Side-chain requirements of a minibinder for a bacterial alkylated DNA repair protein

The target is an alkylated DNA repair protein from bacteria, or possibly one domain of it. The site considered here combines one face of a helix with nearby loops and offers both nonpolar and charged groups.

Target sequence: MIEPEVTICPDYFSPQAATELYIKLRDRIEWDERISARKTACFGLPYNYSGLTYDVTPMHPILTPICDRLQQTLGFEPNSCLINYYQDGRDKMGFHSDEIDNLEDGTQIIIISLGTERKLSFRSKADYSQRLQYLLPHGSLMYMSQKTQEFWSHAIKRANVMDGRISLTFRRIVPE

The starting design, a helical minibinder of 63 residues: MSKYSKIFKEMIEILESNPSKEELRELRKKIKKIEKELKNSSLKFDKRVQEYIKWMIEKKLEQ

This is the structural model for those sequences.
Amino acid sequence: MIEPEVTICPDYFSPQAATELYIKLRDRIEWDERISARKTACFGLPYNYSGLTYDVTPMHPILTPICDRLQQTLGFEPNSCLINYYQDGRDKMGFHSDEIDNLEDGTQIIIISLGTERKLSFRSKADYSQRLQYLLPHGSLMYMSQKTQEFWSHAIKRANVMDGRISLTFRRIVPE
Amino acid sequence: MSKYSKIFKEMIEILESNPSKEELRELRKKIKKIEKELKNSSLKFDKRVQEYIKWMIEKKLEQ
């Protein structure tokens, strides 16, 4: 795979809608702070990350309209959302690939980005010198194939910014 | 948090509490002053919040 299989819609939300979402999420979410690198929350069926286990939690009312819109955009309804809150440029996510074994076949991994723009860095698993970066603007939608996780790792590196970023990672998880 | 974070939070709380038209006009005066301060600044997030608050004020004044 020469590059990650991704699509970016930079204006999926209007500036006003994106700013409203950011403020609501930042102020109303009960954040999990067990990871020093960033704040997290999980809704719906859990996606377990970095040894953390999340319980099944109802989809948050702020997220439900977003899931409905994503179904219209992508043809499947997400049932899981992992929220990451990077309060400033010191908050990060190390290189990793998402686990895909629990994902419904034919669905994609969806990232909505809010707040300050951070780069999503990709690194080839076969050759660490092969790297790409994507800027994820405020209110943007990115979706990527499950096959991308087999060939690429991704990260949010430290950056010299003082403003926060919230990401919403949506998935369709097959219940066990 | 930016130096505007506290005043923006206060403005949003007022906007969510069913403000009078007099309160909206006072918020409009304040947000126009902040808009001028942010016009040529590098404070991208604060500009976004200021634009959102201005939009909310004008929307509520039209009701």
């Amino acid at each position: 795979m020469i590059e990650p299989e991704v699509t970016i819609c930079p204006d999926y939300f209007s500036p006003q809608a994106a700013t409203e979402l950011y403020i609501k999420l930042r102020d109303r979410i009960e954040w999990d702070e067990r990871i020093s690198a960033r704040k997290t929350a999980c809704f719906g069926l859990p996606y377990n990350y970095s040894g953390l286990t999340y319980d099944v939690t109802p989809m948050h009312p702020i997220l439900t309209p977003i899931c409905d819109r994503l179904q219209q955009t992508l043809g499947f309804e997400p049932n899981s959302c992992l929220i990451n809150y990077y309060q400033d440029g010191r908050d990060k996510m190390g290189f990793h690939s998402d686990e895909i074994d629990n994902l419904e076949d034919g669905t994609q991994i969806i990232i909505i980005s809010l707040g300050t723009e951070r780069k999503l860095s990709f690194r080839s698993k076969a050759d660490y010198s092969q790297r790409l970066q994507y800027l994820l603007p405020h209110g943007s939608l990115m979706y990527m194939s499950q096959k991308t996780q087999e060939f690429w790792s991704h990260a949010i590196k430290r950056a010299n910014v003082m403003d926060g970023r919230i990401s919403l990672t949506f998935r369709r998880i097959v219940p066990e | 948090m930016s130096k505007y974070s506290k005043i923006f939070k206060e403005m949003i709380e007022i906007l969510e509490s069913n403000p009078s038209k007099e309160e909206l006009r006072e918020l409009r005066k304040k947000i126009k002053k902040i808009e001028k301060e942010l016009k040529n600044s590098s404070l991208k997030f604060d500009k976004r919040v200021q634009e959102y608050i201005k939009w909310m004020i004008e929307k509520k004044l039209e009701q």

Every structure described here, and every gain, loss or neutral effect, is a computational estimate and not a measurement. Each candidate is made by mutating the template, meaning the best design so far. The initial template is the starting design, which the model cannot place reliably on the target.

Carrying R48K and Y52L, both in the binder's third helix, the modelled complex appears about as stable as with the template. Position 48 keeps its positive charge, and position 52 trades an aromatic ring for a smaller aliphatic group. Placement remains uncertain, and neither mutation is kept.

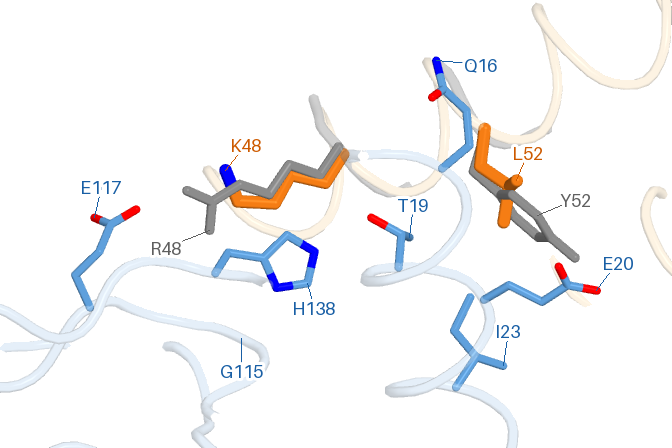
Binder mutations R48K and Y52L, with old side chains in gray, new ones in orange, and target Q16, T19, E20, I23 and H138 in blue. In every panel, a dashed line is a polar contact in that particular model; the discussion ignores those that don't recur across predictions.

Following R48N and V49Y, the complex shows impaired binding in the prediction. The third helix loses a charge and gains a bulky ring next to it. Neither design docks convincingly, so no contact explains the decline.

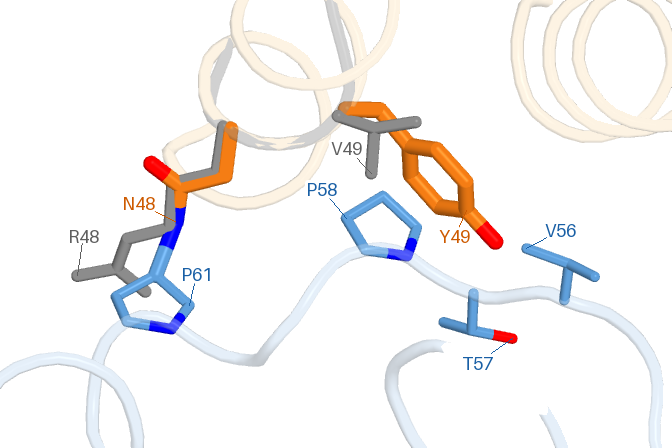
R48N and V49Y near target V56, T57, P58 and P61, with the template overlaid on the candidate's pose.

For E16W with F45E, the model expects binding to fall. The binder's first helix gains a large aromatic group, while its third exchanges one for a carboxylate. No dependable interface emerges, and the two effects cannot be separated.

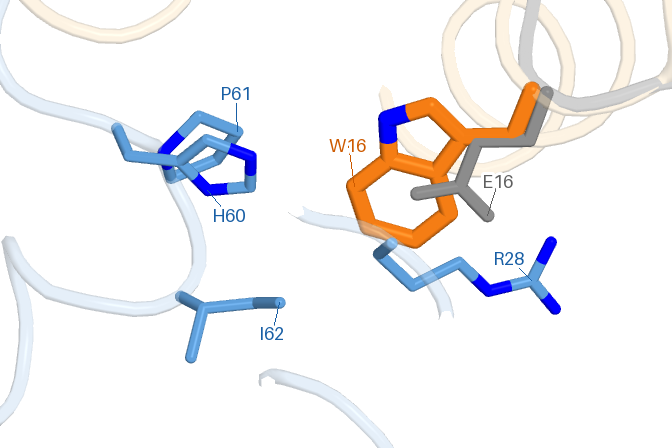
E16W near target R28, H60, P61 and I62, with the template overlaid on the candidate's pose.

The Y52K mutation is predicted to compromise affinity for the target. A flexible, charged chain replaces the ring. Although the binding geometry is unresolved, this single change suggests that lysine suits position 52 less well than tyrosine.

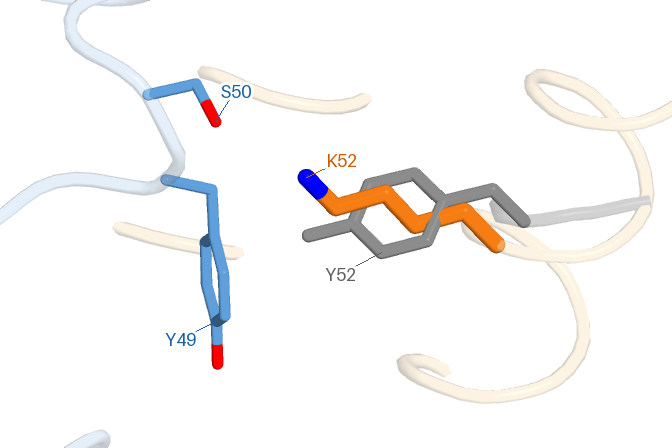
Y52K near target Y49 and S50, with the template overlaid on the candidate's pose.

After E16D and Y52Q, computed binding is tentatively reduced. The acidic side chain in the first helix becomes shorter, and the tyrosine gives way to a polar amide. The binder still has no settled position from which to read a cause.

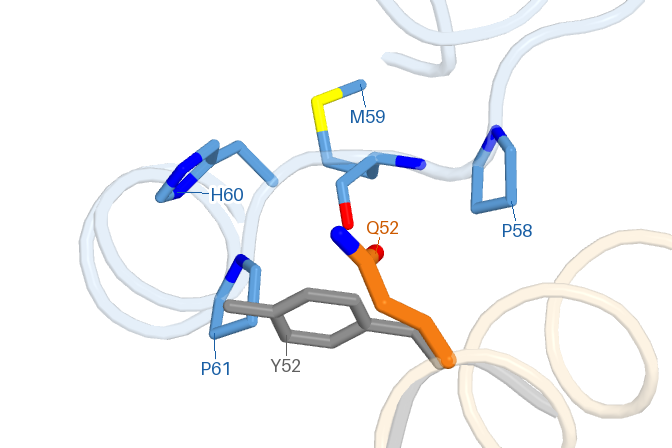
Y52Q near target P58, M59, H60 and P61, with the template overlaid on the candidate's pose.

With the template as the baseline, Y52Q plus W55H lowers predicted affinity. Two large aromatic residues, about a turn apart on the third helix, become smaller and more polar. Lost nonpolar surface may matter, but there are no reliable contacts to confirm it.

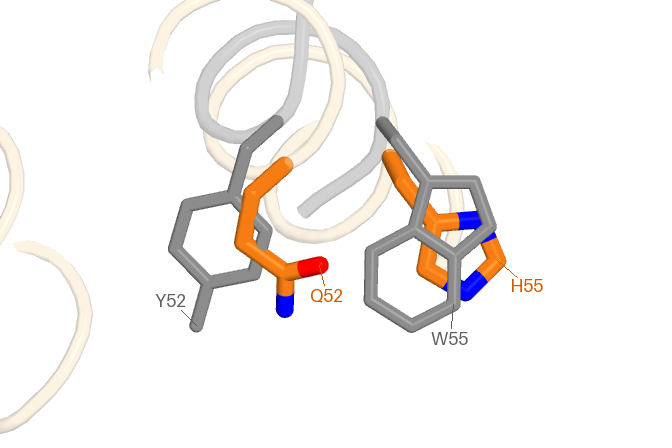
Y52Q and W55H, with the template overlaid on the candidate's pose and no target residue close enough to draw.

Carrying R48S and Y52Q, the modelled complex appears less stable than with the template. Both mutations put smaller, neutral polar groups on one helical face, and docking stays ambiguous. Y52Q has now accompanied three declines, though always with another mutation.

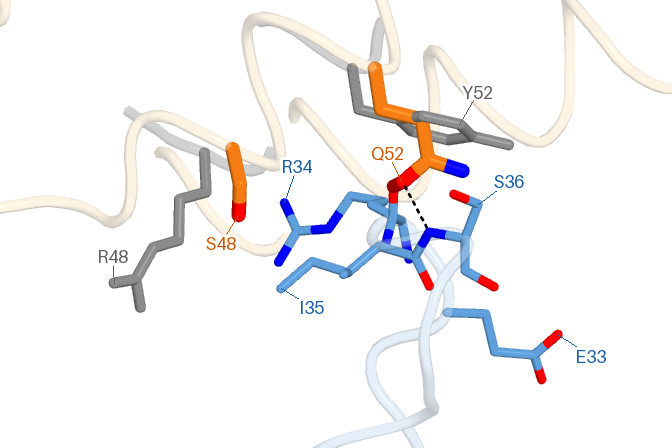
R48S and Y52Q near target E33, R34, I35 and S36, with the template overlaid on the candidate's pose.

Following V49Y and W55E, predicted binding is impaired. The third helix gains a ring at position 49 and trades its indole for an acid at 55, with no clear interface to interpret. The starting design remains the template.

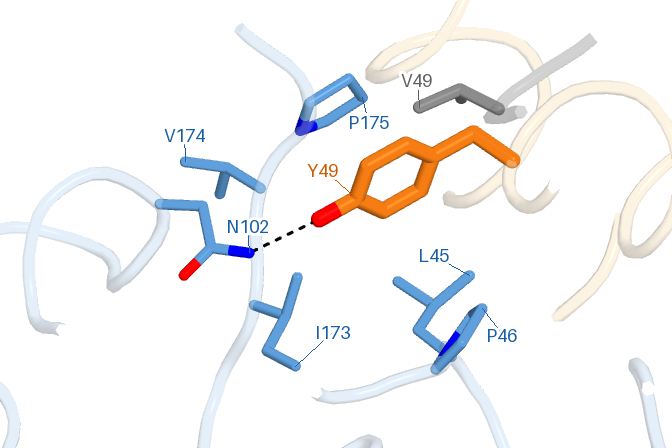
V49Y near target L45, P46, N102, I173, V174 and P175, with the template overlaid on the candidate's pose.

For K44Q with R48Y, the model expects binding to rise. With two positive charges removed from its third helix, the previously unplaced binder takes up a defined position. Its Q44 hydrogen-bonds to the backbone of target E117 and, through its own backbone, to target D163. Its Y48 rests against target H138, plausibly because a rigid ring offers the imidazole a better surface than a flexible arginine does. Neither mutation can be credited alone, and both enter the template.

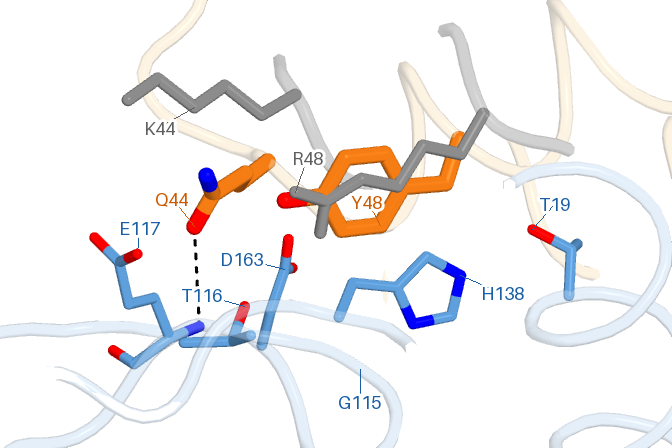
K44Q and R48Y with target T19, G115, T116, E117, H138 and D163.

The L43N and F45R mutations are predicted to compromise affinity severely. In the template, L43 lies against target D163 from the loop before the third helix. Binder F45, within that helix, contacts target Y22, G115 and D163 and makes a backbone hydrogen bond to D163. The candidate loses this defined placement. A charged arginine may be a poor substitute for nonpolar packing beside Y22, although the asparagine could also contribute.

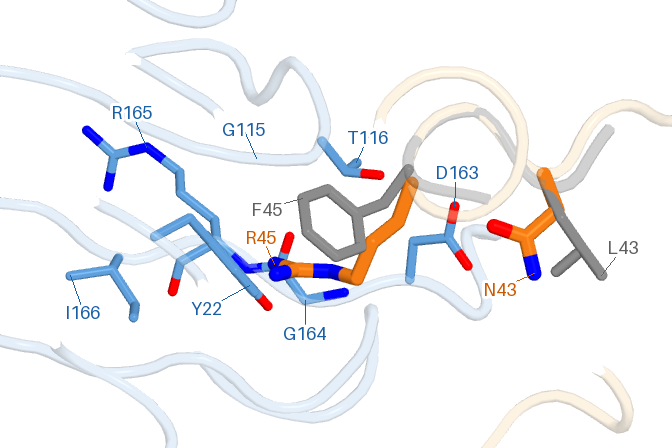
L43N and F45R near target Y22, G115, D163 and R165, with the candidate overlaid on the template's pose.

After Y52I, binding is sharply reduced, as far as the model can tell. The template's Y52 lies across Q16, T19 and E20 of the target helix and hydrogen-bonds to E20. With isoleucine, the binder can no longer be positioned with confidence. This isolated change suggests that the site needs the reach of the ring, its hydroxyl, or both.

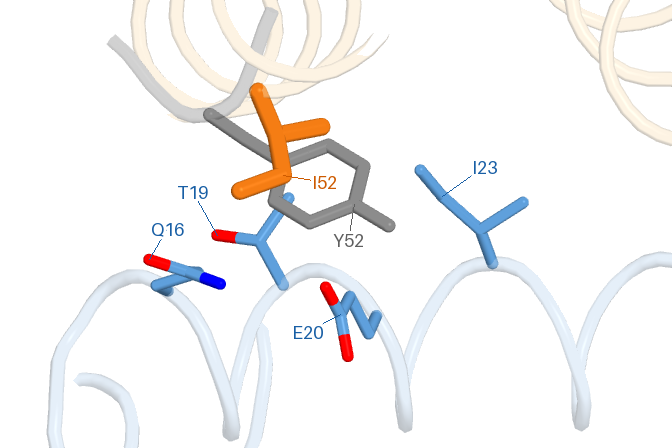
Y52I with target Q16, T19, E20 and I23.

Relative to the template, L43S raises predicted affinity. Leucine only presses against target D163, whereas serine forms a hydrogen bond with it, and a small hydroxyl is probably the better partner for a carboxylate. Elsewhere, binder F45 loses contact with target G115, and binder D46 no longer sits close to D163, which may ease repulsion between the two acids. L43S is carried forward.

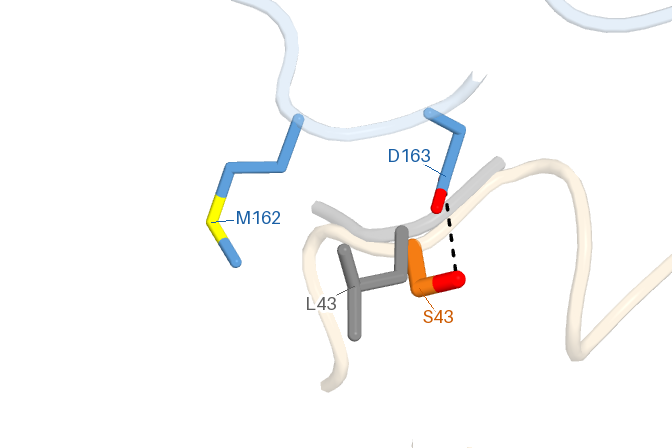
L43S with target M162 and D163.

Carrying Y48R and V49A, the modelled complex appears far less stable than with the template. The template's Y48 packs against target G115 and H138; arginine retains the H138 contact and hydrogen-bonds to the G115 backbone. Binder V49 grazes target T19 and I23, while alanine grazes only T19. Binder F45 also gains contacts with target I23 and R26, so the contacts do not readily explain so large a loss. The missing ring at 48, the reduced bulk at 49, or both may be responsible.

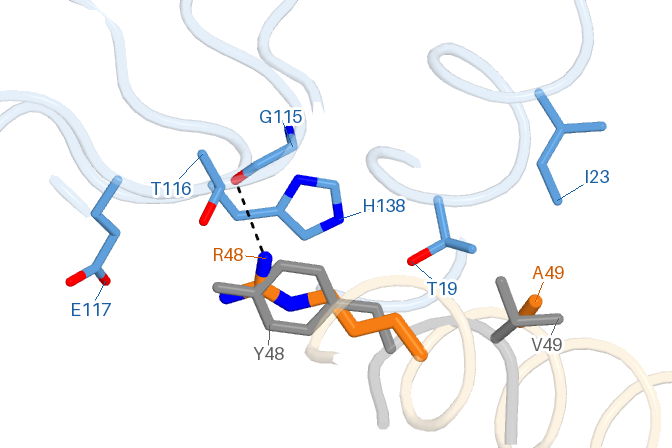
Y48R and V49A with target T19, I23, G115 and H138.

Following S42A and F45L, the complex shows greatly improved binding in the prediction. In the binder's loop, S42 only brushes target M162, and alanine makes no lasting contact. L45 preserves the phenylalanine's packing against target Y22 and D163 and its backbone hydrogen bond to D163. The new contacts arise farther along the helix, where binder V49 and Y52 both now pack against target I23. The smaller leucine may let the helices settle closer, though an effect of alanine on the loop cannot be excluded. Both mutations join the template.

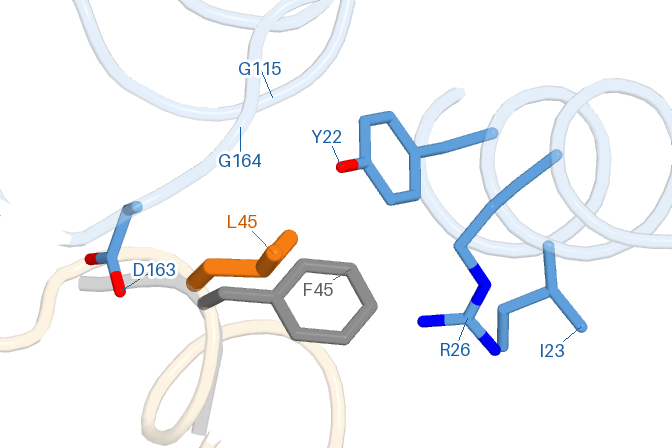
F45L with target Y22, I23, R26, G115, D163 and G164.

For V49I with M56E, the model expects binding to hold. Isoleucine meets target I23 as valine does. Later in the third helix, M56 has no persistent partner, whereas glutamate brings a negative charge near target E20. Binder E16 meanwhile gains a salt bridge with target R28. These effects may offset each other, and the template is retained.

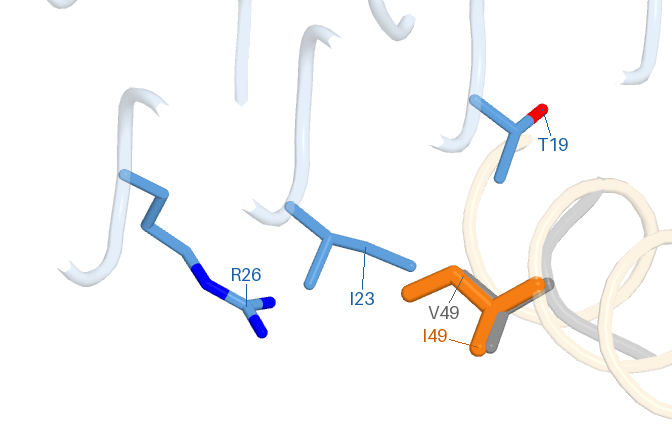
V49I with target T19, I23 and R26.

The S43F and Y52K mutations strongly compromise computed affinity. The candidate has no reliable placement. Phenylalanine cannot reproduce the serine's hydrogen bond to target D163, and lysine replaces a tyrosine that spans target Q16, T19, E20 and I23 and hydrogen-bonds to E20. Possible charge pairing with E20 apparently does not compensate, in line with the earlier result for Y52K alone.

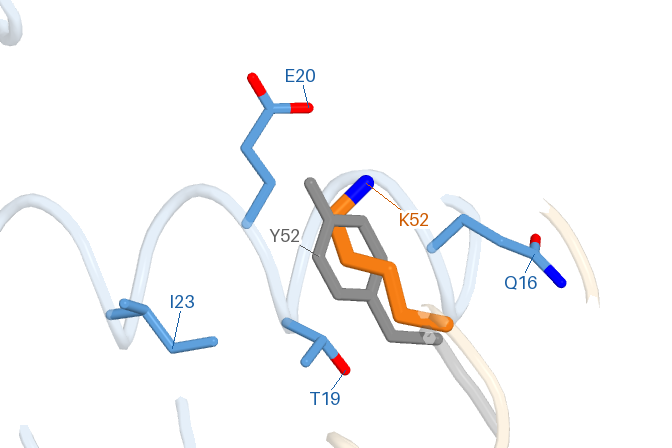
Y52K with target Q16, T19, E20 and I23.

After S43R and W55F, predicted binding is much reduced. Arginine replaces the serine's hydrogen bond to target D163 with a salt bridge, and phenylalanine keeps the tryptophan's contact with target Q16, so the contacts leave the loss unexplained. Immobilizing a long arginine may be costly, or the smaller ring may cover Q16 less well. Neither mutation is adopted.

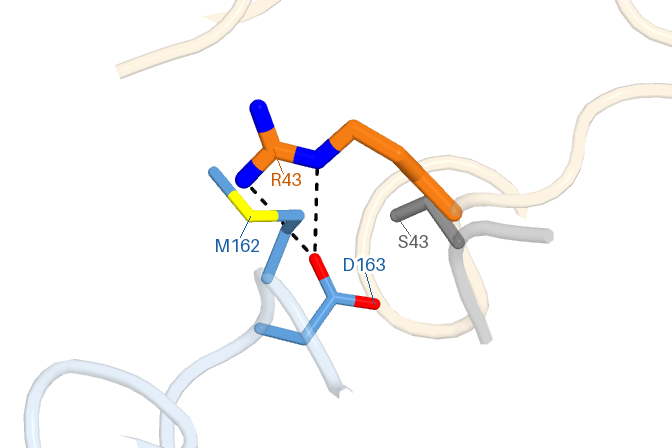
S43R with target M162 and D163.

The best design overall carries S42A, L43S, K44Q, F45L and R48Y. It has a confidently modelled interface and is predicted to bind far better than the starting design.

Final sequence: MSKYSKIFKEMIEILESNPSKEELRELRKKIKKIEKELKNSASQLDKYVQEYIKWMIEKKLEQ

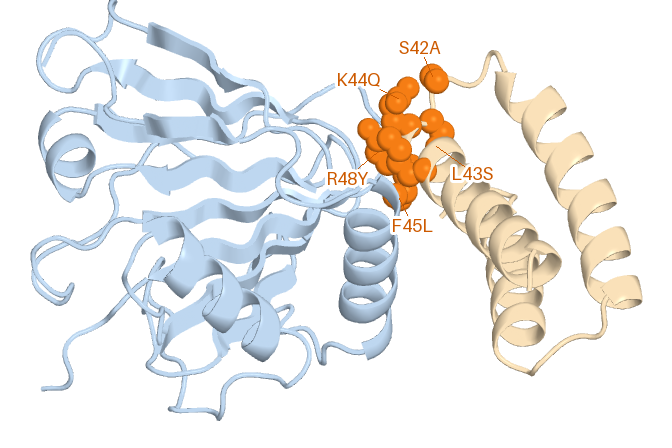
The final complex, with the target in pale blue, the binder in pale orange, and side chains that differ from the start as orange spheres.

The predictions favor a binder that lays one helix along the target helix and anchors its near end at target D163. That anchor uses a small hydrogen-bonding serine at binder position 43 and the backbones of Q44 and L45. Position 45 suits a nonpolar side chain against target Y22, with leucine preferred when paired with alanine at 42. Farther along, the model favors tyrosine at 48 against target H138, a branched aliphatic residue at 49 against target I23, and tryptophan at 55 against target Q16. Tyrosine at 52 is central, both covering the target helix and hydrogen-bonding to its E20.

The predictions argue most directly against replacing Y52 with isoleucine or lysine. On the weaker evidence of paired mutations, they also disfavor bulky residues at 43, charged residues at 45, arginine at 48, alanine at 49 and smaller side chains at 55. Close fit appears to matter more at this site than added positive charge, even beside the target's acidic residues.